Researcher: The target is a putative restriction endonuclease domain-containing protein from Piscirickettsiaceae, possibly just one domain of it, and the binder is a nanobody.

Target sequence: MAYIKLEDLPTYTYVDYLQWKGRWELIEGHPYAMSPSPVLEHQHKSGKIHAQLPLRLEGCADCQAVLATDWKIDNETVLCPDNAVVCHLQADDHFIIRTPAIIFEVLSPSTKRKDRNEKFHIYQEQGVSYYVMVDPATDLAEIYQLLNGRYHLVKETTREIFEFDLAECILKIDFSKCC

Starting nanobody: QVQLVESGGGLVQAGGSLRLSCAVSGRTSSVKSSGWFRQAPGKEREFVAGIYRRSGRTYVADSAKGRFTISRDNAKNSVYLQMDSLKPEDTALYYCAAVVVYRANHFDEPSFYDYWGQGTQVTVSS

Structure prediction before any mutation:
Amino acid sequence: MAYIKLEDLPTYTYVDYLQWKGRWELIEGHPYAMSPSPVLEHQHKSGKIHAQLPLRLEGCADCQAVLATDWKIDNETVLCPDNAVVCHLQADDHFIIRTPAIIFEVLSPSTKRKDRNEKFHIYQEQGVSYYVMVDPATDLAEIYQLLNGRYHLVKETTREIFEFDLAECILKIDFSKCC
Amino acid sequence: QVQLVESGGGLVQAGGSLRLSCAVSGRTSSVKSSGWFRQAPGKEREFVAGIYRRSGRTYVADSAKGRFTISRDNAKNSVYLQMDSLKPEDTALYYCAAVVVYRANHFDEPSFYDYWGQGTQVTVSS
Repeated sequence: MAYIKLEDLPTYTYVDYLQWKGRWELIEGHPYAMSPSPVLEHQHKSGKIHAQLPLRLEGCADCQAVLATDWKIDNETVLCPDNAVVCHLQADDHFIIRTPAIIFEVLSPSTKRKDRNEKFHIYQEQGVSYYVMVDPATDLAEIYQLLNGRYHLVKETTREIFEFDLAECILKIDFSKCC
Repeated sequence: QVQLVESGGGLVQAGGSLRLSCAVSGRTSSVKSSGWFRQAPGKEREFVAGIYRRSGRTYVADSAKGRFTISRDNAKNSVYLQMDSLKPEDTALYYCAAVVVYRANHFDEPSFYDYWGQGTQVTVSS
């Protein structure tokens, strides 16, 4: 069967992105529609992750949790992680600019490939110190840490407390309460 | 389609330097990252260094850290590997590789890459 290759499709910019209705991500010029109706379990898990973040960050003076906020990497790449921790936040009204220290993505069948492929490698390239993928079907959290430019799987857990080292702050997240 | 042609290989004495070039042609704007691999006789292809096309950030394998530097010139659609302090164990056929579609593999695995050059021979004499 003949397929249209991604490299043969037109590319778009952030200016184009601003004109689109609905929720989208732009990945190296290619638009990806986000589900207009994420399943309840996805939203519930994402919300539980976020519920811990502001409280656990109270001792981290310059780090903030953001929920489903656009991150503009460049004019052709705009991502919208489910949850992120951003230190020394730089943002405008519509998006964050600074590389997040931590990104949490709750997997779904429609996004799993993107989260494990495109976004994994972009987060690694951009220097996101920790990348956490949570599978709501199994409650398994996979925690990748960036070491010398390469992600390493440092923890798989459904229930443990994990300590994220944010340089001048330790963020403790209890995965038994998120998952 | 992306085509890759390596050049710059040759014979060099231990302690010497060599600069490899990889000319990239075709749909060069679709390339997300490039890498150098090497293969010595009887061994598997081994990752040497990689570079992201847009950011220019690099990764160098432990065996080459401090000695090899990967770089790019997007205007010339070229990727370079500067090899300094060469050792006899660096003797290998060096391949340039490019990614246009990301997948679950890591950049230090050959299966991560979509396109490969034919290779250029580097021989380091003692």

Where does it sit?

Modeller: The site centres on a helical stretch of the target carrying Asn117, His121, Gln124 and Glu125, with Arg150 on a neighbouring strand. The target's Glu7, Asp8, Glu28, Asp74 and Glu76 add acidic patches. Numbering runs sequentially along each chain, not by an antibody scheme. All structures and binding changes here are computed by a model, not measured.

Researcher: The starting design is our incumbent, the best so far. What about arginine 57 to serine in its CDR2? The arginine hydrogen-bonds to the backbone of the target's Glu125.

Modeller: Binding is predicted to stay about the same, so the incumbent stands. Serine only grazes Glu125, which suggests the arginine's hydrogen bond contributes little.

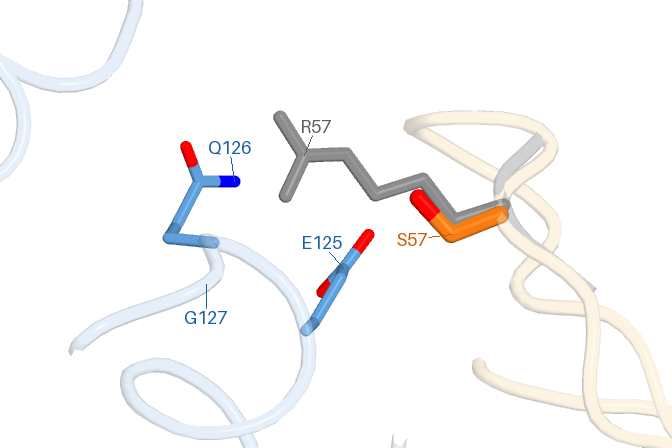
Arginine 57 to serine beside the target's Glu125 and Gln126, with the old side chain gray, the new one orange and target residues blue. Only one of the repeated predictions is pictured each time, with dashes for its possible hydrogen bonds; the text counts only contacts that most of the models share.

Researcher: In CDR3, the binder's Asn105 makes a backbone hydrogen bond to the target's His121. What does asparagine 105 to aspartate do?

Modeller: The edit is predicted to improve binding, and this variant becomes the incumbent. Aspartate keeps the same backbone bond and adds no contact, so the contacts don't explain the gain. Its charge may help settle the loop, but that is conjecture.

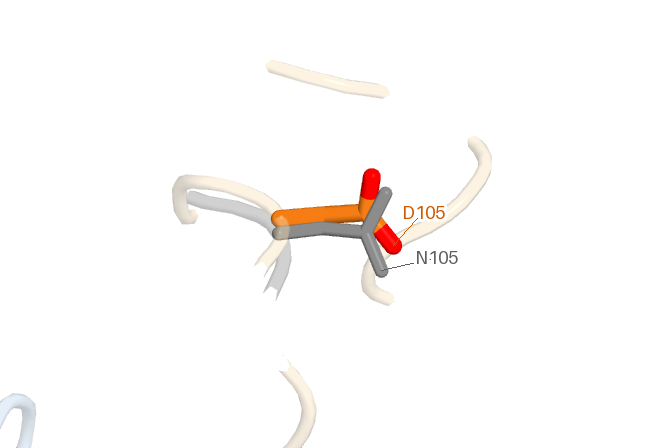
Asparagine 105 to aspartate, with no target residue near enough to be drawn.

Researcher: Next door, the binder's Ala104 hydrogen-bonds through its backbone to the target's Asn117. How does alanine 104 to serine fare?

Modeller: Predicted binding is essentially unchanged, and alanine stays. Serine makes the same bond, as one might expect of a main-chain contact, and its hydroxyl finds no partner on the target.

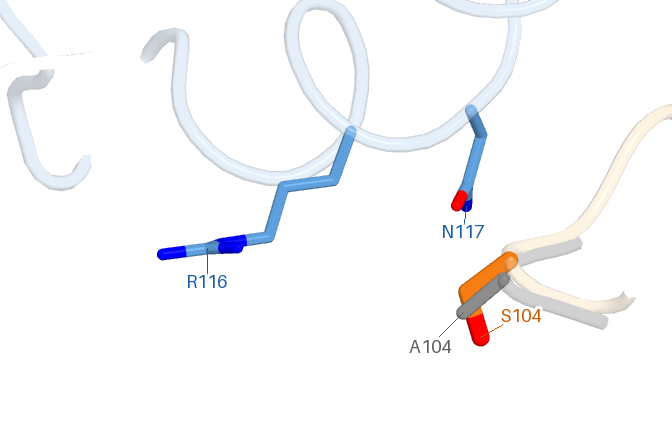
Alanine 104 to serine near the target's Arg116 and Asn117.

Researcher: And phenylalanine 107 to tyrosine? That CDR3 ring rests against the target's Gln124 and Arg150.

Modeller: This variant is predicted to diminish binding and is set aside. Tyrosine keeps both contacts, touches the target's Gly149 and hydrogen-bonds to its backbone. The binder's Ser55 also gains a backbone bond to the target's Glu125. Those additions don't account for a loss, though the hydroxyl may cost more to strip of water than its new bond repays.

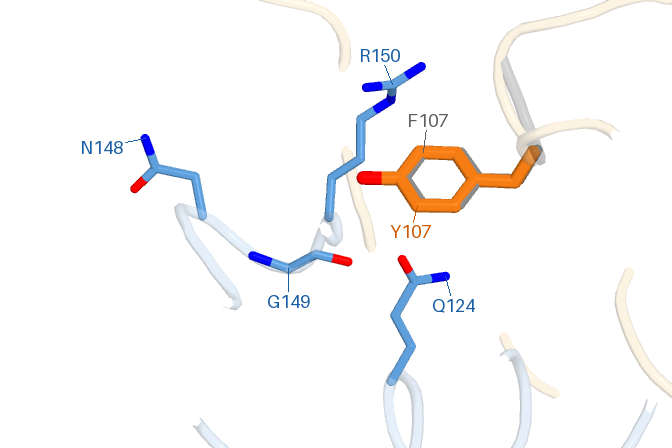
Phenylalanine 107 to tyrosine among the target's Gln124, Gly149 and Arg150.

Researcher: Tyr102, also in CDR3, lies against the target's Glu118 and His121. What happens with tyrosine 102 to phenylalanine?

Modeller: It is predicted to impair binding severely, so tyrosine remains. The model cannot place the variant reliably, leaving no new contacts to read. Since only the hydroxyl is removed, I infer that it matters in these polar surroundings, although it has no evident hydrogen bond to the target.

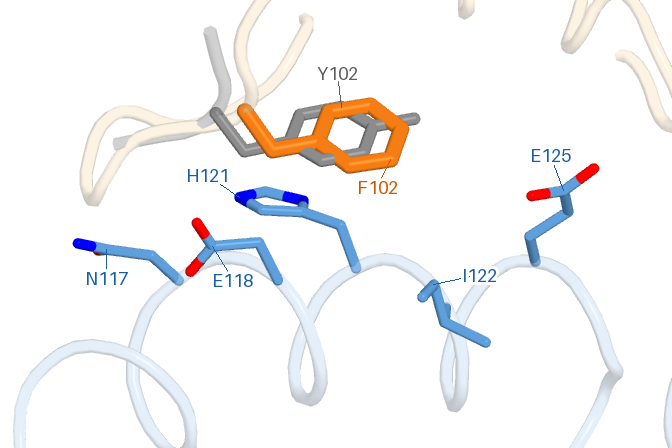
Tyrosine 102 to phenylalanine near the target's Asn117, Glu118 and His121.

Researcher: What about tyrosine 59 to alanine in CDR2? That tyrosine has no consistent contact with the target.

Modeller: The edit is predicted to diminish binding sharply, and the incumbent holds. Alanine sits against the target's Gly149, which doesn't explain the drop. Perhaps the large ring supports the nanobody's own loops, and removing it lets the binding surface shift.

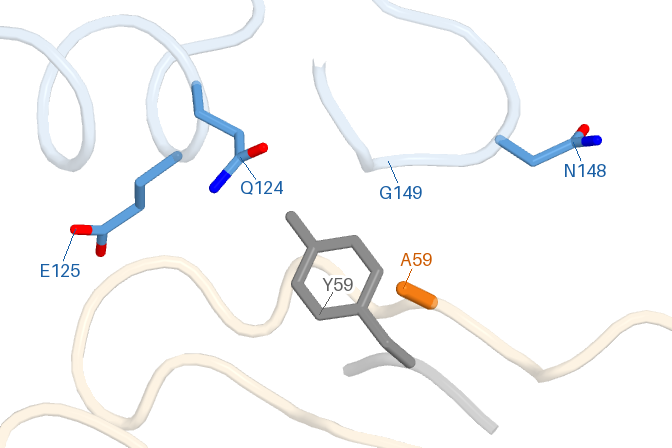
Tyrosine 59 to alanine near the target's Gln124, Asn148 and Gly149.

Researcher: Back in CDR3, the incumbent's Asp105 has its backbone bond to the target's His121. How about aspartate 105 to glycine?

Modeller: Glycine is predicted to impair binding greatly, so aspartate is kept. The bond fades to a glancing touch, and the binder's Phe107 comes away from the target's Gln124. Elsewhere, the binder's Ser55 and Tyr59 gain hydrogen bonds to the target's Glu125 and Gly149 respectively, and its Val100 settles against the target's Glu7. Asparagine and aspartate both sustain the His121 bond, so glycine probably makes the loop too flexible to hold it.

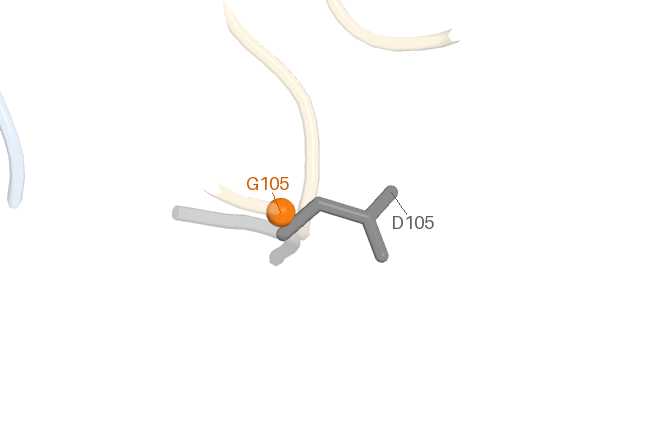
Aspartate 105 to glycine, with no target residue within drawing range.

Researcher: In CDR2, Tyr52 hydrogen-bonds to the target's Gln124 and leans on its Glu125. What does tyrosine 52 to phenylalanine give?

Modeller: This edit is predicted to diminish binding steeply and is not carried forward. No dependable bound arrangement emerges. Phenylalanine retains the ring but lacks the hydroxyl, which points to the Gln124 bond as important.

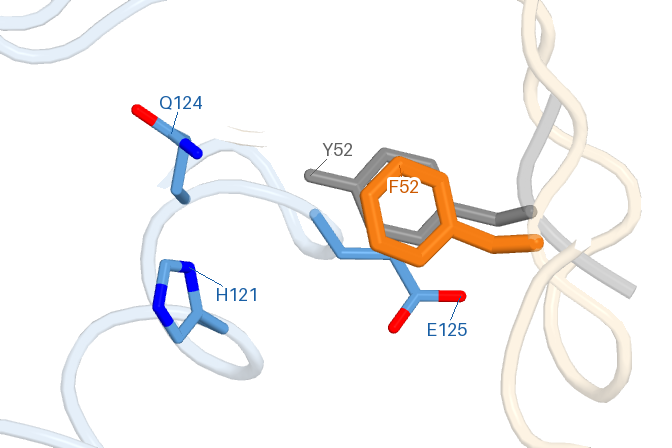
Tyrosine 52 to phenylalanine beside the target's His121, Gln124 and Glu125.

Researcher: And tyrosine 52 to glutamate, against that same Gln124 and Glu125?

Modeller: Glutamate too is predicted to impair binding heavily, leaving the incumbent in place. Its position on the target is uncertain. It can accept hydrogen bonds, but it loses the ring and would probably bring a negative charge close to Glu125.

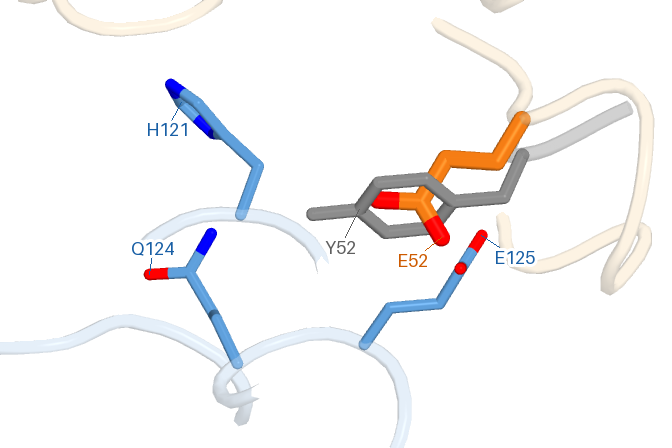
Tyrosine 52 to glutamate beside the target's His121, Gln124 and Glu125.

Researcher: The binder's Val100, in CDR3, just brushes the target's Glu7. What about valine 100 to glycine?

Modeller: That is predicted to diminish binding, so valine stays. Glycine has no regular contact with the target. So light a touch seems too little to explain the loss; more likely the branched valine helps shape the base of CDR3.

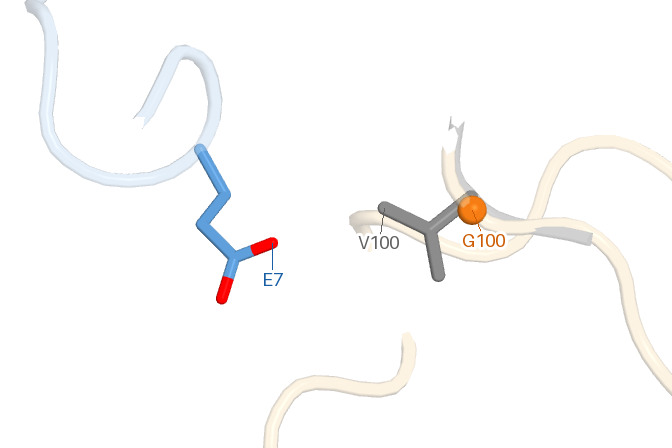
Valine 100 to glycine near the target's Glu7.

Researcher: What of tyrosine 52 to lysine? It replaces the residue bonded to the target's Gln124 and resting on Glu125.

Modeller: Lysine is predicted to impair binding markedly, and tyrosine is retained. Again the model finds no convincing placement, although a positive charge might seem suited to Glu125. Taken with phenylalanine and glutamate, this suggests the position needs both a rigid ring and the hydroxyl it points at Gln124.

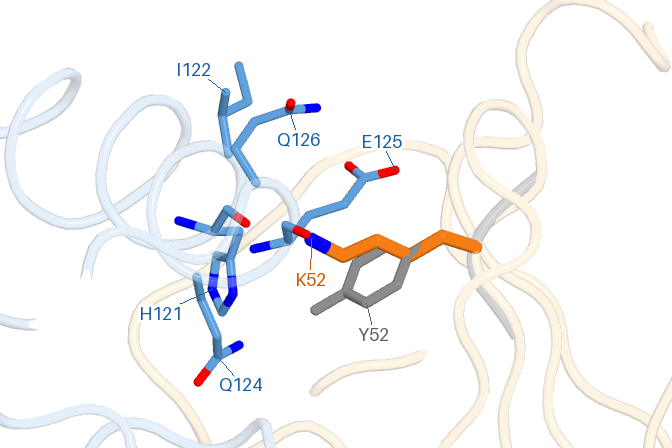
Tyrosine 52 to lysine, overlaid on the incumbent's pose, near the target's His121, Gln124 and Glu125.

Researcher: His106 in CDR3 sits against the target's Phe120 and Arg150. How does histidine 106 to asparagine do?

Modeller: Asparagine is predicted to boost binding, and the variant becomes the incumbent, with Asp105 carried along. It gives up Phe120, stays against Arg150 and hydrogen-bonds to the target's Gln124. The binder's Glu109 also gains a salt bridge to Arg150. The smaller, neutral amide seems to suit Gln124 while leaving the arginine available to the loop's acidic residues.

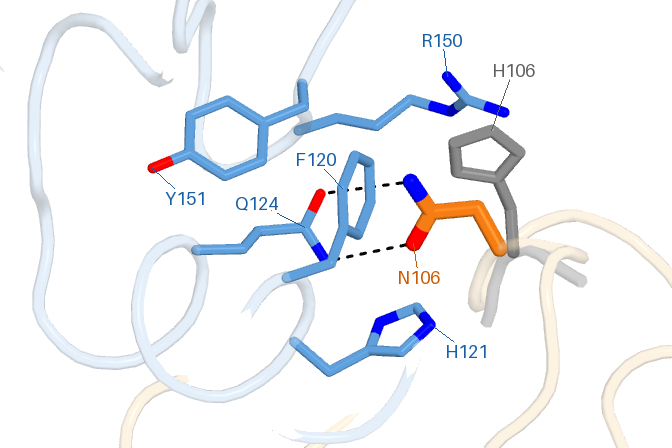
Histidine 106 to asparagine among the target's Phe120, Gln124 and Arg150.

Researcher: With Asn106 bonded to the target's Gln124 and touching Arg150, what does asparagine 106 to aspartate do?

Modeller: It is predicted to diminish binding drastically, so asparagine stays. Aspartate keeps the Gln124 bond and forms a salt bridge with Arg150, but the binder's Glu109 loses its own bridge and Phe107 leaves Gln124. The binder's Gln1 and Val101 pick up contacts with the target's Glu7 and Leu6 respectively, hinting at a shifted fit. With Asp108 and Glu109 nearby in the loop, another acid probably competes for the same arginine.

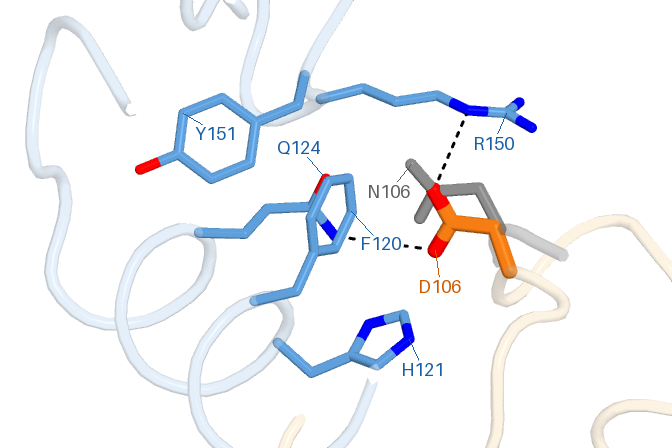
Asparagine 106 to aspartate among the target's Phe120, Gln124 and Arg150.

Researcher: What about alanine 104 to serine on this incumbent? The alanine still has its backbone bond to the target's Asn117.

Modeller: Once more, predicted binding hardly moves, and the edit is left out. The backbone bond persists, so either small side chain appears acceptable.

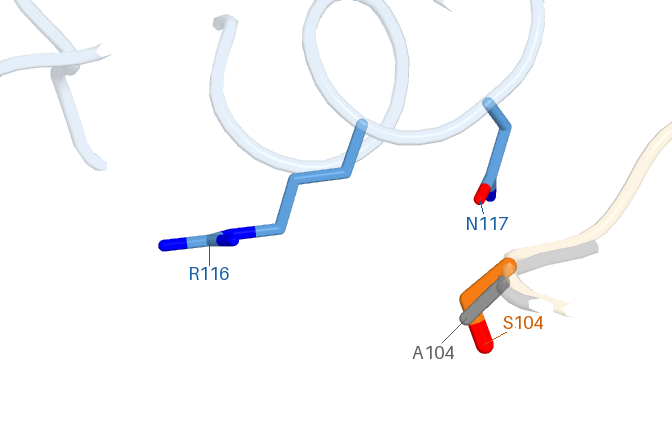
Alanine 104 to serine in the Asn106 design, near the target's Arg116 and Asn117.

Researcher: And tyrosine 102 to alanine, where the ring meets the target's Glu118 and His121?

Modeller: Alanine is predicted to impair binding profoundly, and the incumbent is unchanged. The variant has no trustworthy bound structure. It removes both ring and hydroxyl, and since phenylalanine also fares badly, the whole tyrosine seems to be needed.

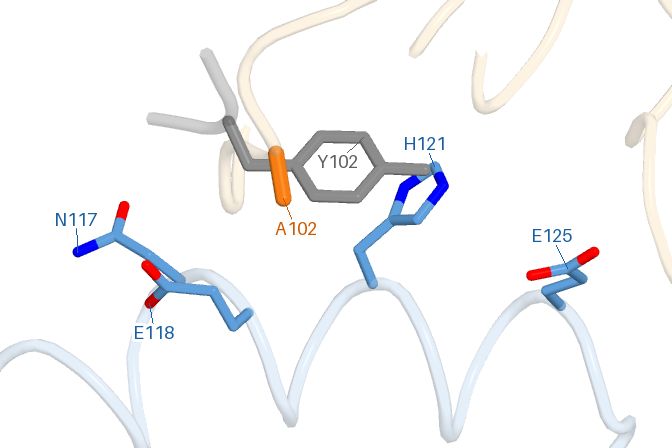
Tyrosine 102 to alanine near the target's Asn117, Glu118 and His121.

Researcher: Which design comes out best overall?

Modeller: The one combining asparagine 105 to aspartate with histidine 106 to asparagine. Together they are predicted to improve binding greatly over the start, though the modelled interface is only moderately certain.

Final nanobody: QVQLVESGGGLVQAGGSLRLSCAVSGRTSSVKSSGWFRQAPGKEREFVAGIYRRSGRTYVADSAKGRFTISRDNAKNSVYLQMDSLKPEDTALYYCAAVVVYRADNFDEPSFYDYWGQGTQVTVSS

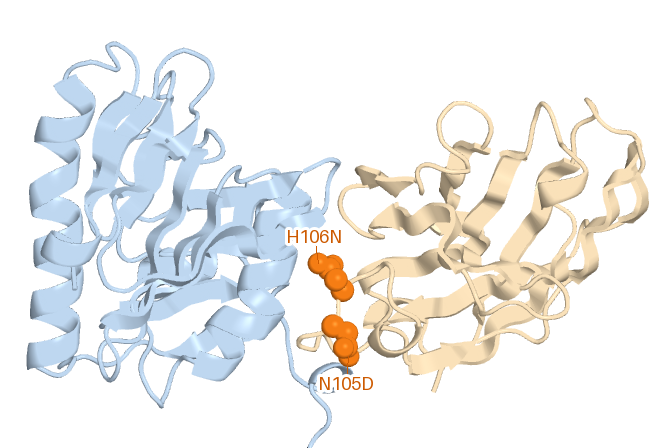
The whole final complex, with the target pale blue, the binder pale orange and the side chains that differ from the start as orange spheres.

Researcher: So what does this target want from a binder?

Modeller: The predictions favor two tyrosines against the target's central helix: Tyr52 at Gln124 and Glu125, and Tyr102 at Glu118 and His121. They also favor a CDR3 whose backbone bonds to the target's Asn117 and His121, with a small residue at binder position 104 and aspartate at 105. Around the target's Gln124 and Arg150, the preferred arrangement is neutral asparagine at 106 and phenylalanine at 107, with Asp108 and Glu109 supplying the salt bridges.

The binder's Arg27, Lys32 and Arg54 pair with the target's acidic patches, though no variant tests them, while position 57 tolerates serine. The predictions argue against replacing either interface tyrosine, putting glycine at 100 or 105, or adding an acid at 106 or a hydroxyl at 107. They also favor keeping Tyr59, even though it makes little direct contact with the target.